# Fitting an antibody Fv to a *Rhodospirillum rubrum* Rieske region

The surface this antibody covers on the Rieske (2Fe-2S) region from *Rhodospirillum rubrum* is a patch of short strands and neighbouring loops, with hydrophobic side chains among charged ones. All structures and binding outcomes here come from computation, not experiment.

Target sequence: MAAARSVQALCALADLGDPGARGLRVSDGDGLPLRLVVVRRGQGVFGYVNSCPHNHIPLDFRPDDFFDLDHRYIQCATHGALFLIDSGLCVEGPCKGDRLRPIALSVRDGIVFGEIP

Starting antibody: VH: DVQLQESGPSLVKPSQTLSLTCSVTGDSITSDYWSWIRKFPGNRLEYMGYVNYDGSTYYNPSLKSRISITRDTSKNQYYLDLNSVTTEDTATYYCANSSLAYWGQGTLVTVSA VL: DIVLTQSPATLSVTPGNSVSLSCRASQSIDDVLHWYQQKSHESPRLLIKYAITRLSGIPSRFSGSGSGTDFTLSINSVETEDFGMYFCQQGLTKNNTFGGGTKLEIK

Modelled complex:
């Protein structure tokens, strides 16, 4: 296993709405591009790889558009799959029972940090 | 709009296999997963299982050894087979889409000697 | 399995009055709780999805509330067409469990 974890600054907490979401691109421990989504709801921040378990393409058709109409779920734009914000569990759509791949986040001094694999 | 319709026999003898067909119009059955649900006398609903877009299945554990859900994509149909039935399998059987928003009209199947 | 317990089993009401139907889950299901109406000789009709979201065409006298384990369907000013069975259903897991139902009948 050659991957090295790194903690990277991702975004300012204040740049996220509540609820809010933002897509990001980072480099992983192998130097390969990795797409992330950071989701804020209340005091919680949640991170995931931006890849739908169903078709493995990014969740957002329009940049940073990650929510269903009511901003209650993370939504895949392609087929409308719905995911719980706090766990990434798919509850509607063809990938029901699958999960978004989590990225561990922390918040320090108003900045969201991610543990990039 | 998606429409679903169940078809099959209304009377099945104990120990035989109950076999039903769901015909789907207005959508391809390869776009999502598709469910079977039944309603017993006394108004109890039971989710039976589904067949997914790729042919994979989920079955209610209470039915695991007796149930098979299959499909024919060329006919846009999917099927329920329930083996070794008893009078306790008497129910109205429904097919439905993944969100359980579109249901067939239901077909009563009576299991009786 | 997640067990949904609906209460009361039967609810008698005079048209024009308001009622509340209860659904309690054996464990948290977040808000992945759906409500159905089923009248005699009809298929179940989805009324409310995700605890609070009314489907298009459903009268505004129907409303849903709750999250976690305790959920309520409210019918404000019951009309004669509202009598029938009401079911809750959890969609959190692949085994989409239903409650035992509440029969709404004329008093």

HC and LC mark the antibody's heavy and light chains, each numbered sequentially. Every candidate is built on, and compared with, the best design so far.

## HC p.Tyr33Phe and p.Tyr58Phe, LC p.Ile52Phe and p.Lys94Arg

HC Tyr33, in CDR-H1, lies against target Gly93 and Lys96, while HC Tyr58, in CDR-H2, has no lasting contact. LC Ile52, in CDR-L2, rests on target Arg72, and LC Lys94, in CDR-L3, grazes target Lys96 and Gly97.

These four substitutions are expected to strengthen the complex, and all are carried forward. The phenylalanines behave much like their predecessors. LC Arg94, however, packs against target Lys96 and Gly97, hydrogen-bonds to the Lys96 backbone and forms a salt bridge with Asp98. Its longer reach may help, though this candidate cannot apportion credit.

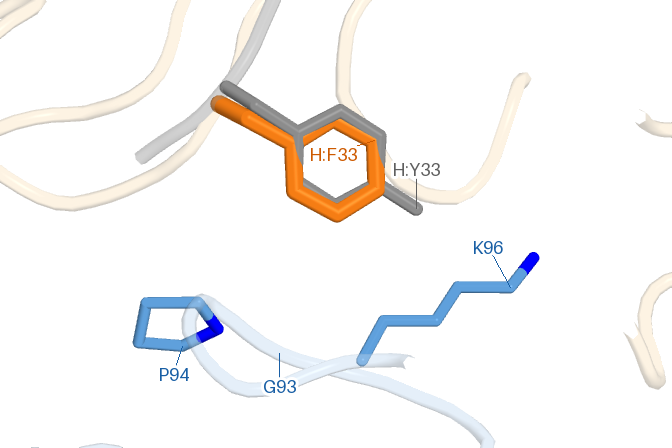
HC p.Tyr33Phe beside target Gly93, Pro94 and Lys96, with the old side chain gray, the new one orange and target residues blue. The close-ups each come from a single predicted structure, whose polar contacts are dashed; the text counts only contacts that most of the models share.

## HC p.Asp32Pro, LC p.Tyr50Phe

HC Asp32, in CDR-H1, brushes target Gly93 and Pro94. LC Tyr50, in CDR-L2, packs against target Tyr73 and Leu82, hydrogen-bonds to Glu92 and makes a backbone hydrogen bond with Arg72.

With this pair, predicted binding appears greatly diminished, and no reliable pose emerges. Phenylalanine lacks the hydroxyl that presumably engages target Glu92, and proline could distort CDR-H1.

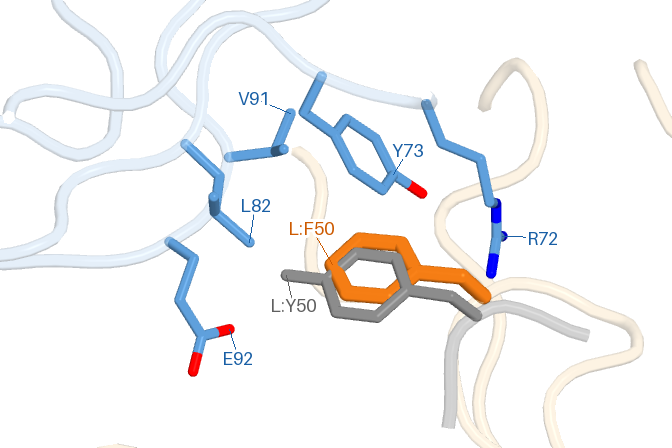
LC p.Tyr50Phe with target Arg72, Tyr73, Leu82, Val91 and Glu92.

## LC p.Thr93Trp and p.Arg94Glu

In CDR-L3, LC Thr93 makes a backbone hydrogen bond with target Lys96, and LC Arg94 engages target Lys96, Gly97 and Asp98.

From what the model says, the substitutions likely weaken binding sharply. The antibody shifts: LC Trp93 meets target Arg41, Phe46 and Asp86, while LC Glu94 contacts target Leu84, Asp86 and Ser87 and pairs with Arg99. Added bulk and a negative charge facing target Asp98 plausibly disfavor the original pose.

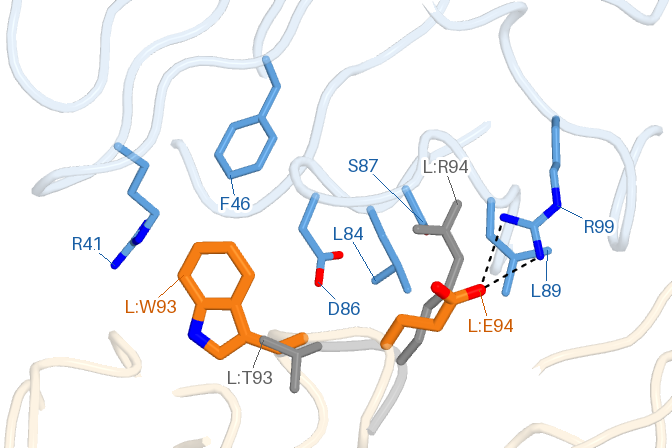
LC p.Thr93Trp and p.Arg94Glu, with the designs superposed, near target Arg41, Phe46, Asp86 and Arg99.

## HC p.Ser31Met and p.Asp32Ile

Both CDR-H1 residues sit at the interface rim, HC Ser31 skimming target Pro94 and HC Asp32 skimming target Gly93 and Pro94.

The complex is expected to be much weaker, and its pose is uncertain. Such light contacts do not explain the loss; perhaps larger hydrophobic residues unsettle the loop.

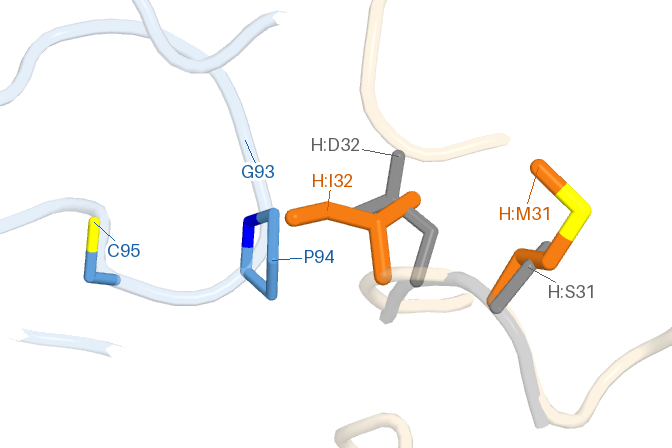
HC p.Ser31Met and p.Asp32Ile, overlaid on the earlier pose, beside target Gly93, Pro94 and Cys95.

## HC p.Ser31Asn, p.Tyr50Arg and p.Tyr53Gly, LC p.Tyr50Phe

HC Ser31 grazes target Pro94. In CDR-H2, HC Tyr50 grazes target Lys96, while HC Tyr53 lies on target His54 and Pro94, hydrogen-bonding to the histidine. LC Tyr50 contacts target Arg72, Tyr73, Leu82 and Glu92.

In their presence, modelled binding appears far poorer, without a trustworthy pose. Losing a packing ring, losing a hydroxyl and placing arginine near target Lys96 could each contribute.

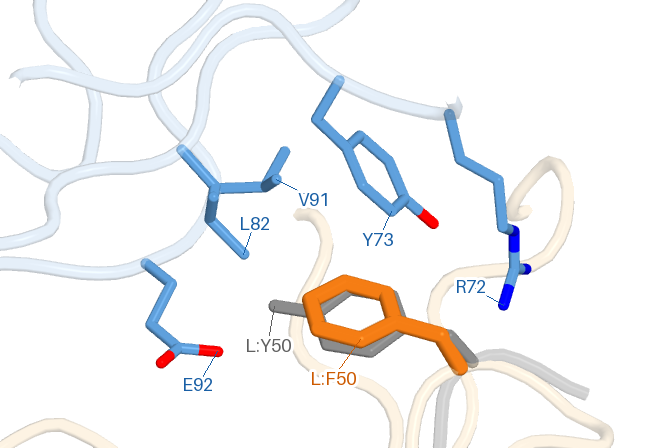
LC p.Tyr50Phe amid target Arg72, Tyr73, Leu82, Val91 and Glu92.

## LC p.Asp31Leu and p.Leu92Val

LC Asp31, in CDR-L1, forms a salt bridge with target Arg72 and a hydrogen bond with Tyr73. LC Leu92, in CDR-L3, rests against target Leu89.

By the model's account, this pair likely diminishes binding severely, leaving no convincing pose. Leucine cannot supply the carboxylate that target Arg72 seems to favor, and valine shortens a hydrophobic side chain.

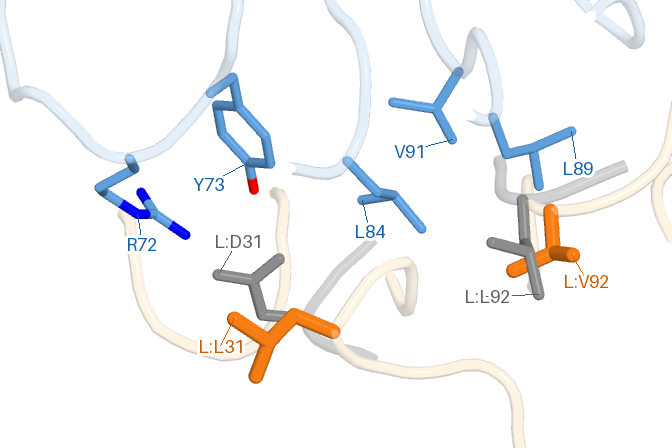
LC p.Asp31Leu and p.Leu92Val with target Arg72, Tyr73, Leu84, Leu89 and Val91.

## LC p.Phe52Leu and p.Gly91Ala

LC Phe52 lies against target Arg72, and the backbone of LC Gly91, in CDR-L3, hydrogen-bonds to target Lys96.

These substitutions are expected to weaken the complex greatly, and the antibody cannot be placed reliably. Leucine gives up a flat ring that suits arginine, while alanine may restrict a backbone that benefits from glycine's freedom.

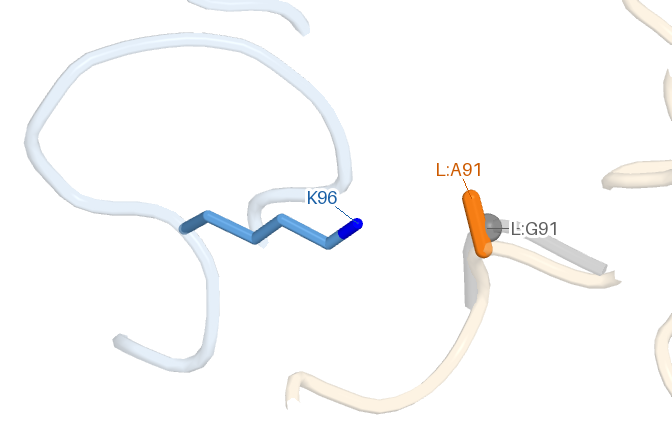
LC p.Gly91Ala, overlaid on the earlier pose, beside target Lys96.

## LC p.Asp30Glu and p.Tyr50Pro

LC Asp30, in CDR-L1, sits near the similarly charged target Asp86. LC Tyr50 spans target Arg72, Tyr73, Leu82 and Glu92.

With both present, predicted binding appears drastically reduced, and no dependable pose remains. Proline removes the ring and hydroxyl and may bend CDR-L2, while glutamate retains the unfavorable charge.

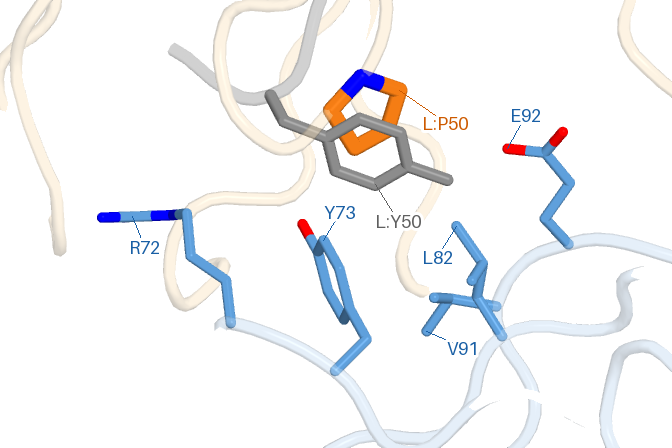
LC p.Tyr50Pro with target Arg72, Tyr73, Leu82, Val91 and Glu92.

## LC p.Phe52Ile and p.Arg94Lys

Both positions revert to their starting residues. LC Phe52 covers target Arg72, and LC Arg94 reaches target Lys96, Gly97 and Asp98.

The model suggests that the reversions likely diminish binding. LC Ile52 still meets target Arg72, but LC Lys94 only packs against target Gly97. The pair therefore seems to matter, most plausibly through arginine's salt bridge and hydrogen bond.

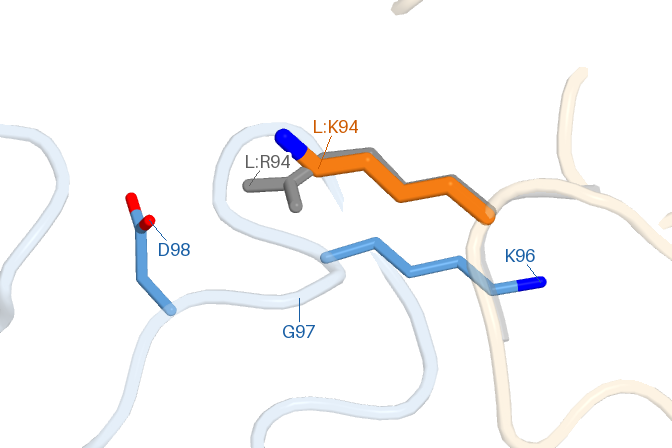
LC p.Arg94Lys beside target Lys96, Gly97 and Asp98.

## HC p.Asp32Thr, LC p.Asp31Glu

HC Asp32 lightly touches target Gly93 and Pro94. LC Asp31 pairs with target Arg72 and hydrogen-bonds to Tyr73.

The substitutions are expected to strengthen the complex, and both join the best design so far. HC Thr32 remains peripheral, and LC Glu31 keeps the salt bridge but loses the hydrogen bond. The contacts offer no clear explanation for the gain.

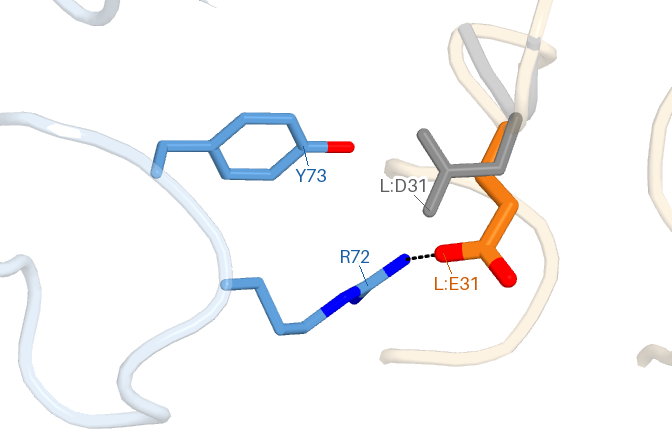
LC p.Asp31Glu beside target Arg72 and Tyr73.

## LC p.Leu92Ile and p.Asn96Asp

Within CDR-L3, LC Leu92 packs against target Leu89, and LC Asn96 hydrogen-bonds to target Lys96.

In the presence of this pair, predicted binding appears enhanced, and both are retained. LC Asp96 now forms a salt bridge with the target lysine. LC Ile92 only brushes target Leu84, Leu89 and Val91, while LC Asp30 gains packing against target Leu84. Adding a complementary charge with little change in size is the likeliest benefit, although it is not tested alone.

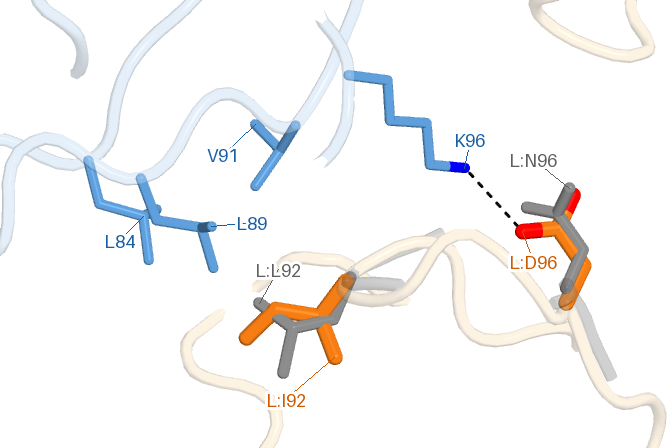
LC p.Leu92Ile and p.Asn96Asp with target Leu84, Leu89, Val91 and Lys96.

## LC p.Phe52Tyr and p.Arg94Phe

LC Phe52 rests on target Arg72, while LC Arg94 lies along target Lys96 and Gly97 and pairs with Asp98.

According to the model, these substitutions likely cut binding steeply, and the pose becomes unreliable. Phenylalanine cannot reproduce arginine's polar interactions; the effect of the added hydroxyl at LC position 52 remains unresolved.

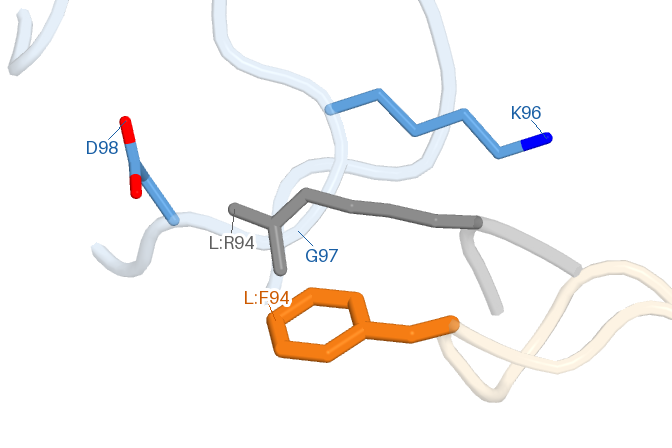
LC p.Arg94Phe beside target Lys96, Gly97 and Asp98.

## LC p.Val32Met and p.Arg94Lys

LC Val32, in CDR-L1, packs against target Val91. LC Arg94 holds the target loop from Lys96 to Asp98.

The pair is expected to weaken the complex considerably. LC Met32 spreads across target Tyr73, Leu84 and Val91, and LC Lys49 gains a salt bridge with target Glu92. But LC Lys94 again meets only target Gly97, and LC Thr93 loses its backbone hydrogen bond to target Lys96. The new contacts apparently cannot offset a looser hold on this loop.

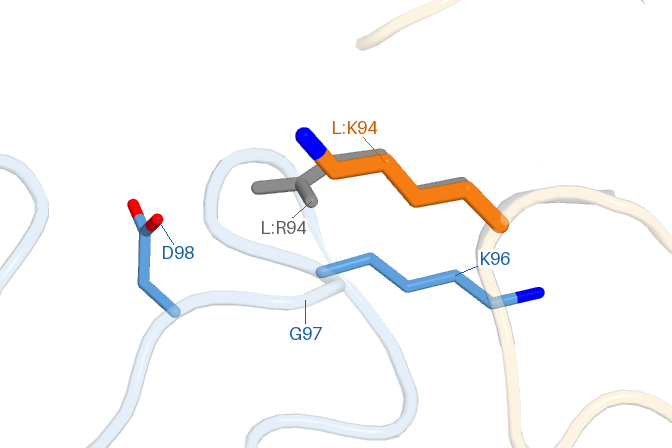
LC p.Arg94Lys with target Lys96, Gly97 and Asp98.

## HC p.Asn52Glu, LC p.Glu31Asp

HC Asn52, in CDR-H2, hydrogen-bonds to the backbone of target Pro94, and LC Glu31 pairs with target Arg72.

With these substitutions, modelled binding appears greatly diminished. LC Asp31 keeps the salt bridge and recovers the bond to target Tyr73, and HC Tyr53 gains one to target His54. However, HC Glu52 merely skims target Pro94, and LC Thr93 loses its bond to target Lys96. Glutamate's inability to donate a side-chain hydrogen bond to a backbone carbonyl may be responsible.

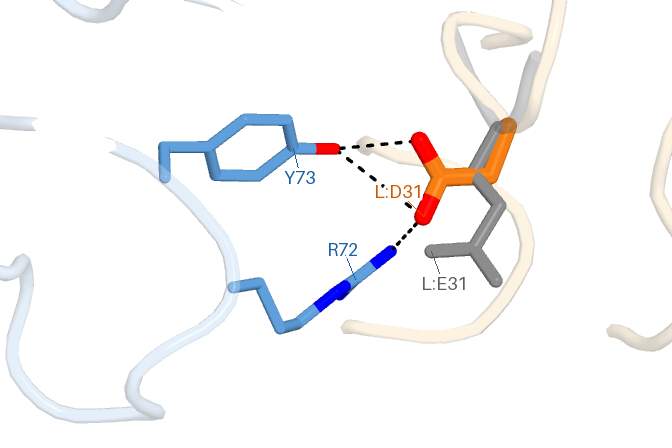
LC p.Glu31Asp beside target Arg72 and Tyr73.

## HC p.Phe33Tyr, LC p.Tyr50Met, p.Phe52Ile and p.Gly91His

HC Phe33 packs against target Lys96, to which LC Gly91 makes a backbone hydrogen bond. LC Phe52 covers target Arg72, and LC Tyr50 contacts target Arg72, Tyr73, Leu82 and Glu92.

From what the model says, this set likely weakens binding by a wide margin. HC Tyr33 adds contact with target Gly93, LC His91 adds hydrogen bonding to target Lys96, and LC Ile52 stays on target Arg72. LC Met50 keeps target Arg72 and Tyr73 but loses Leu82 and Glu92, and LC Asp30 leaves target Leu84. Losing the LC tyrosine is a plausible cause, since every candidate replacing it fares poorly, though always alongside other substitutions.

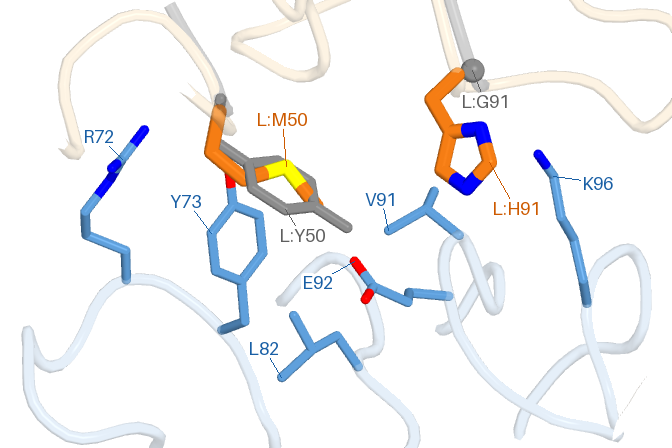
LC p.Tyr50Met and p.Gly91His with target Arg72, Tyr73, Leu82, Val91, Glu92 and Lys96.

## The resulting design

The best design overall carries HC p.Asp32Thr, p.Tyr33Phe and p.Tyr58Phe, with LC p.Asp31Glu, p.Ile52Phe, p.Leu92Ile, p.Lys94Arg and p.Asn96Asp. It is predicted to bind far better than the starting antibody, with a confidently modelled interface.

Final sequence: VH: DVQLQESGPSLVKPSQTLSLTCSVTGDSITSTFWSWIRKFPGNRLEYMGYVNYDGSTFYNPSLKSRISITRDTSKNQYYLDLNSVTTEDTATYYCANSSLAYWGQGTLVTVSA VL: DIVLTQSPATLSVTPGNSVSLSCRASQSIDEVLHWYQQKSHESPRLLIKYAFTRLSGIPSRFSGSGSGTDFTLSINSVETEDFGMYFCQQGITRNDTFGGGTKLEIK

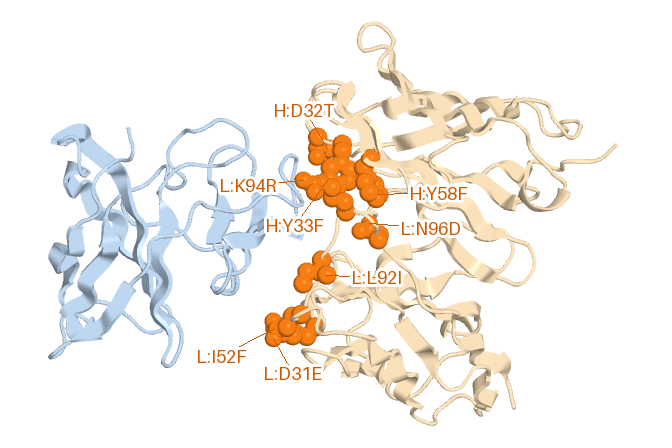
The whole final complex, with the target pale blue, the antibody pale orange and side chains that differ from the start as orange spheres.

## What this target wants

The predictions favor a close hold on the target loop from Pro94 to Asp98. That means arginine at LC 94 for target Asp98, aspartate at LC 96 for target Lys96, and backbone hydrogen bonds to that lysine from LC Gly91 and Thr93. An aromatic ring at HC 33 covers the same lysine, while HC Asn52 and Tyr53 supply a hydrogen bond and packing at target Pro94.

Around target Arg72, they favor a carboxylate at LC 31, phenylalanine at LC 52 and a hydrogen bond from LC Thr53. LC Tyr50 provides both a ring for target Tyr73 and Leu82 and a hydroxyl suited to Glu92. Branched hydrophobic residues at LC 32 and 92 face the target's Leu89 and Val91 patch.

They disfavor replacing LC Tyr50 or Arg94, removing the charge at LC 31, putting an acid at HC 52, and introducing proline or larger hydrophobic residues at HC 31–32. Because substitutions always come in groups here, each preference remains an inference.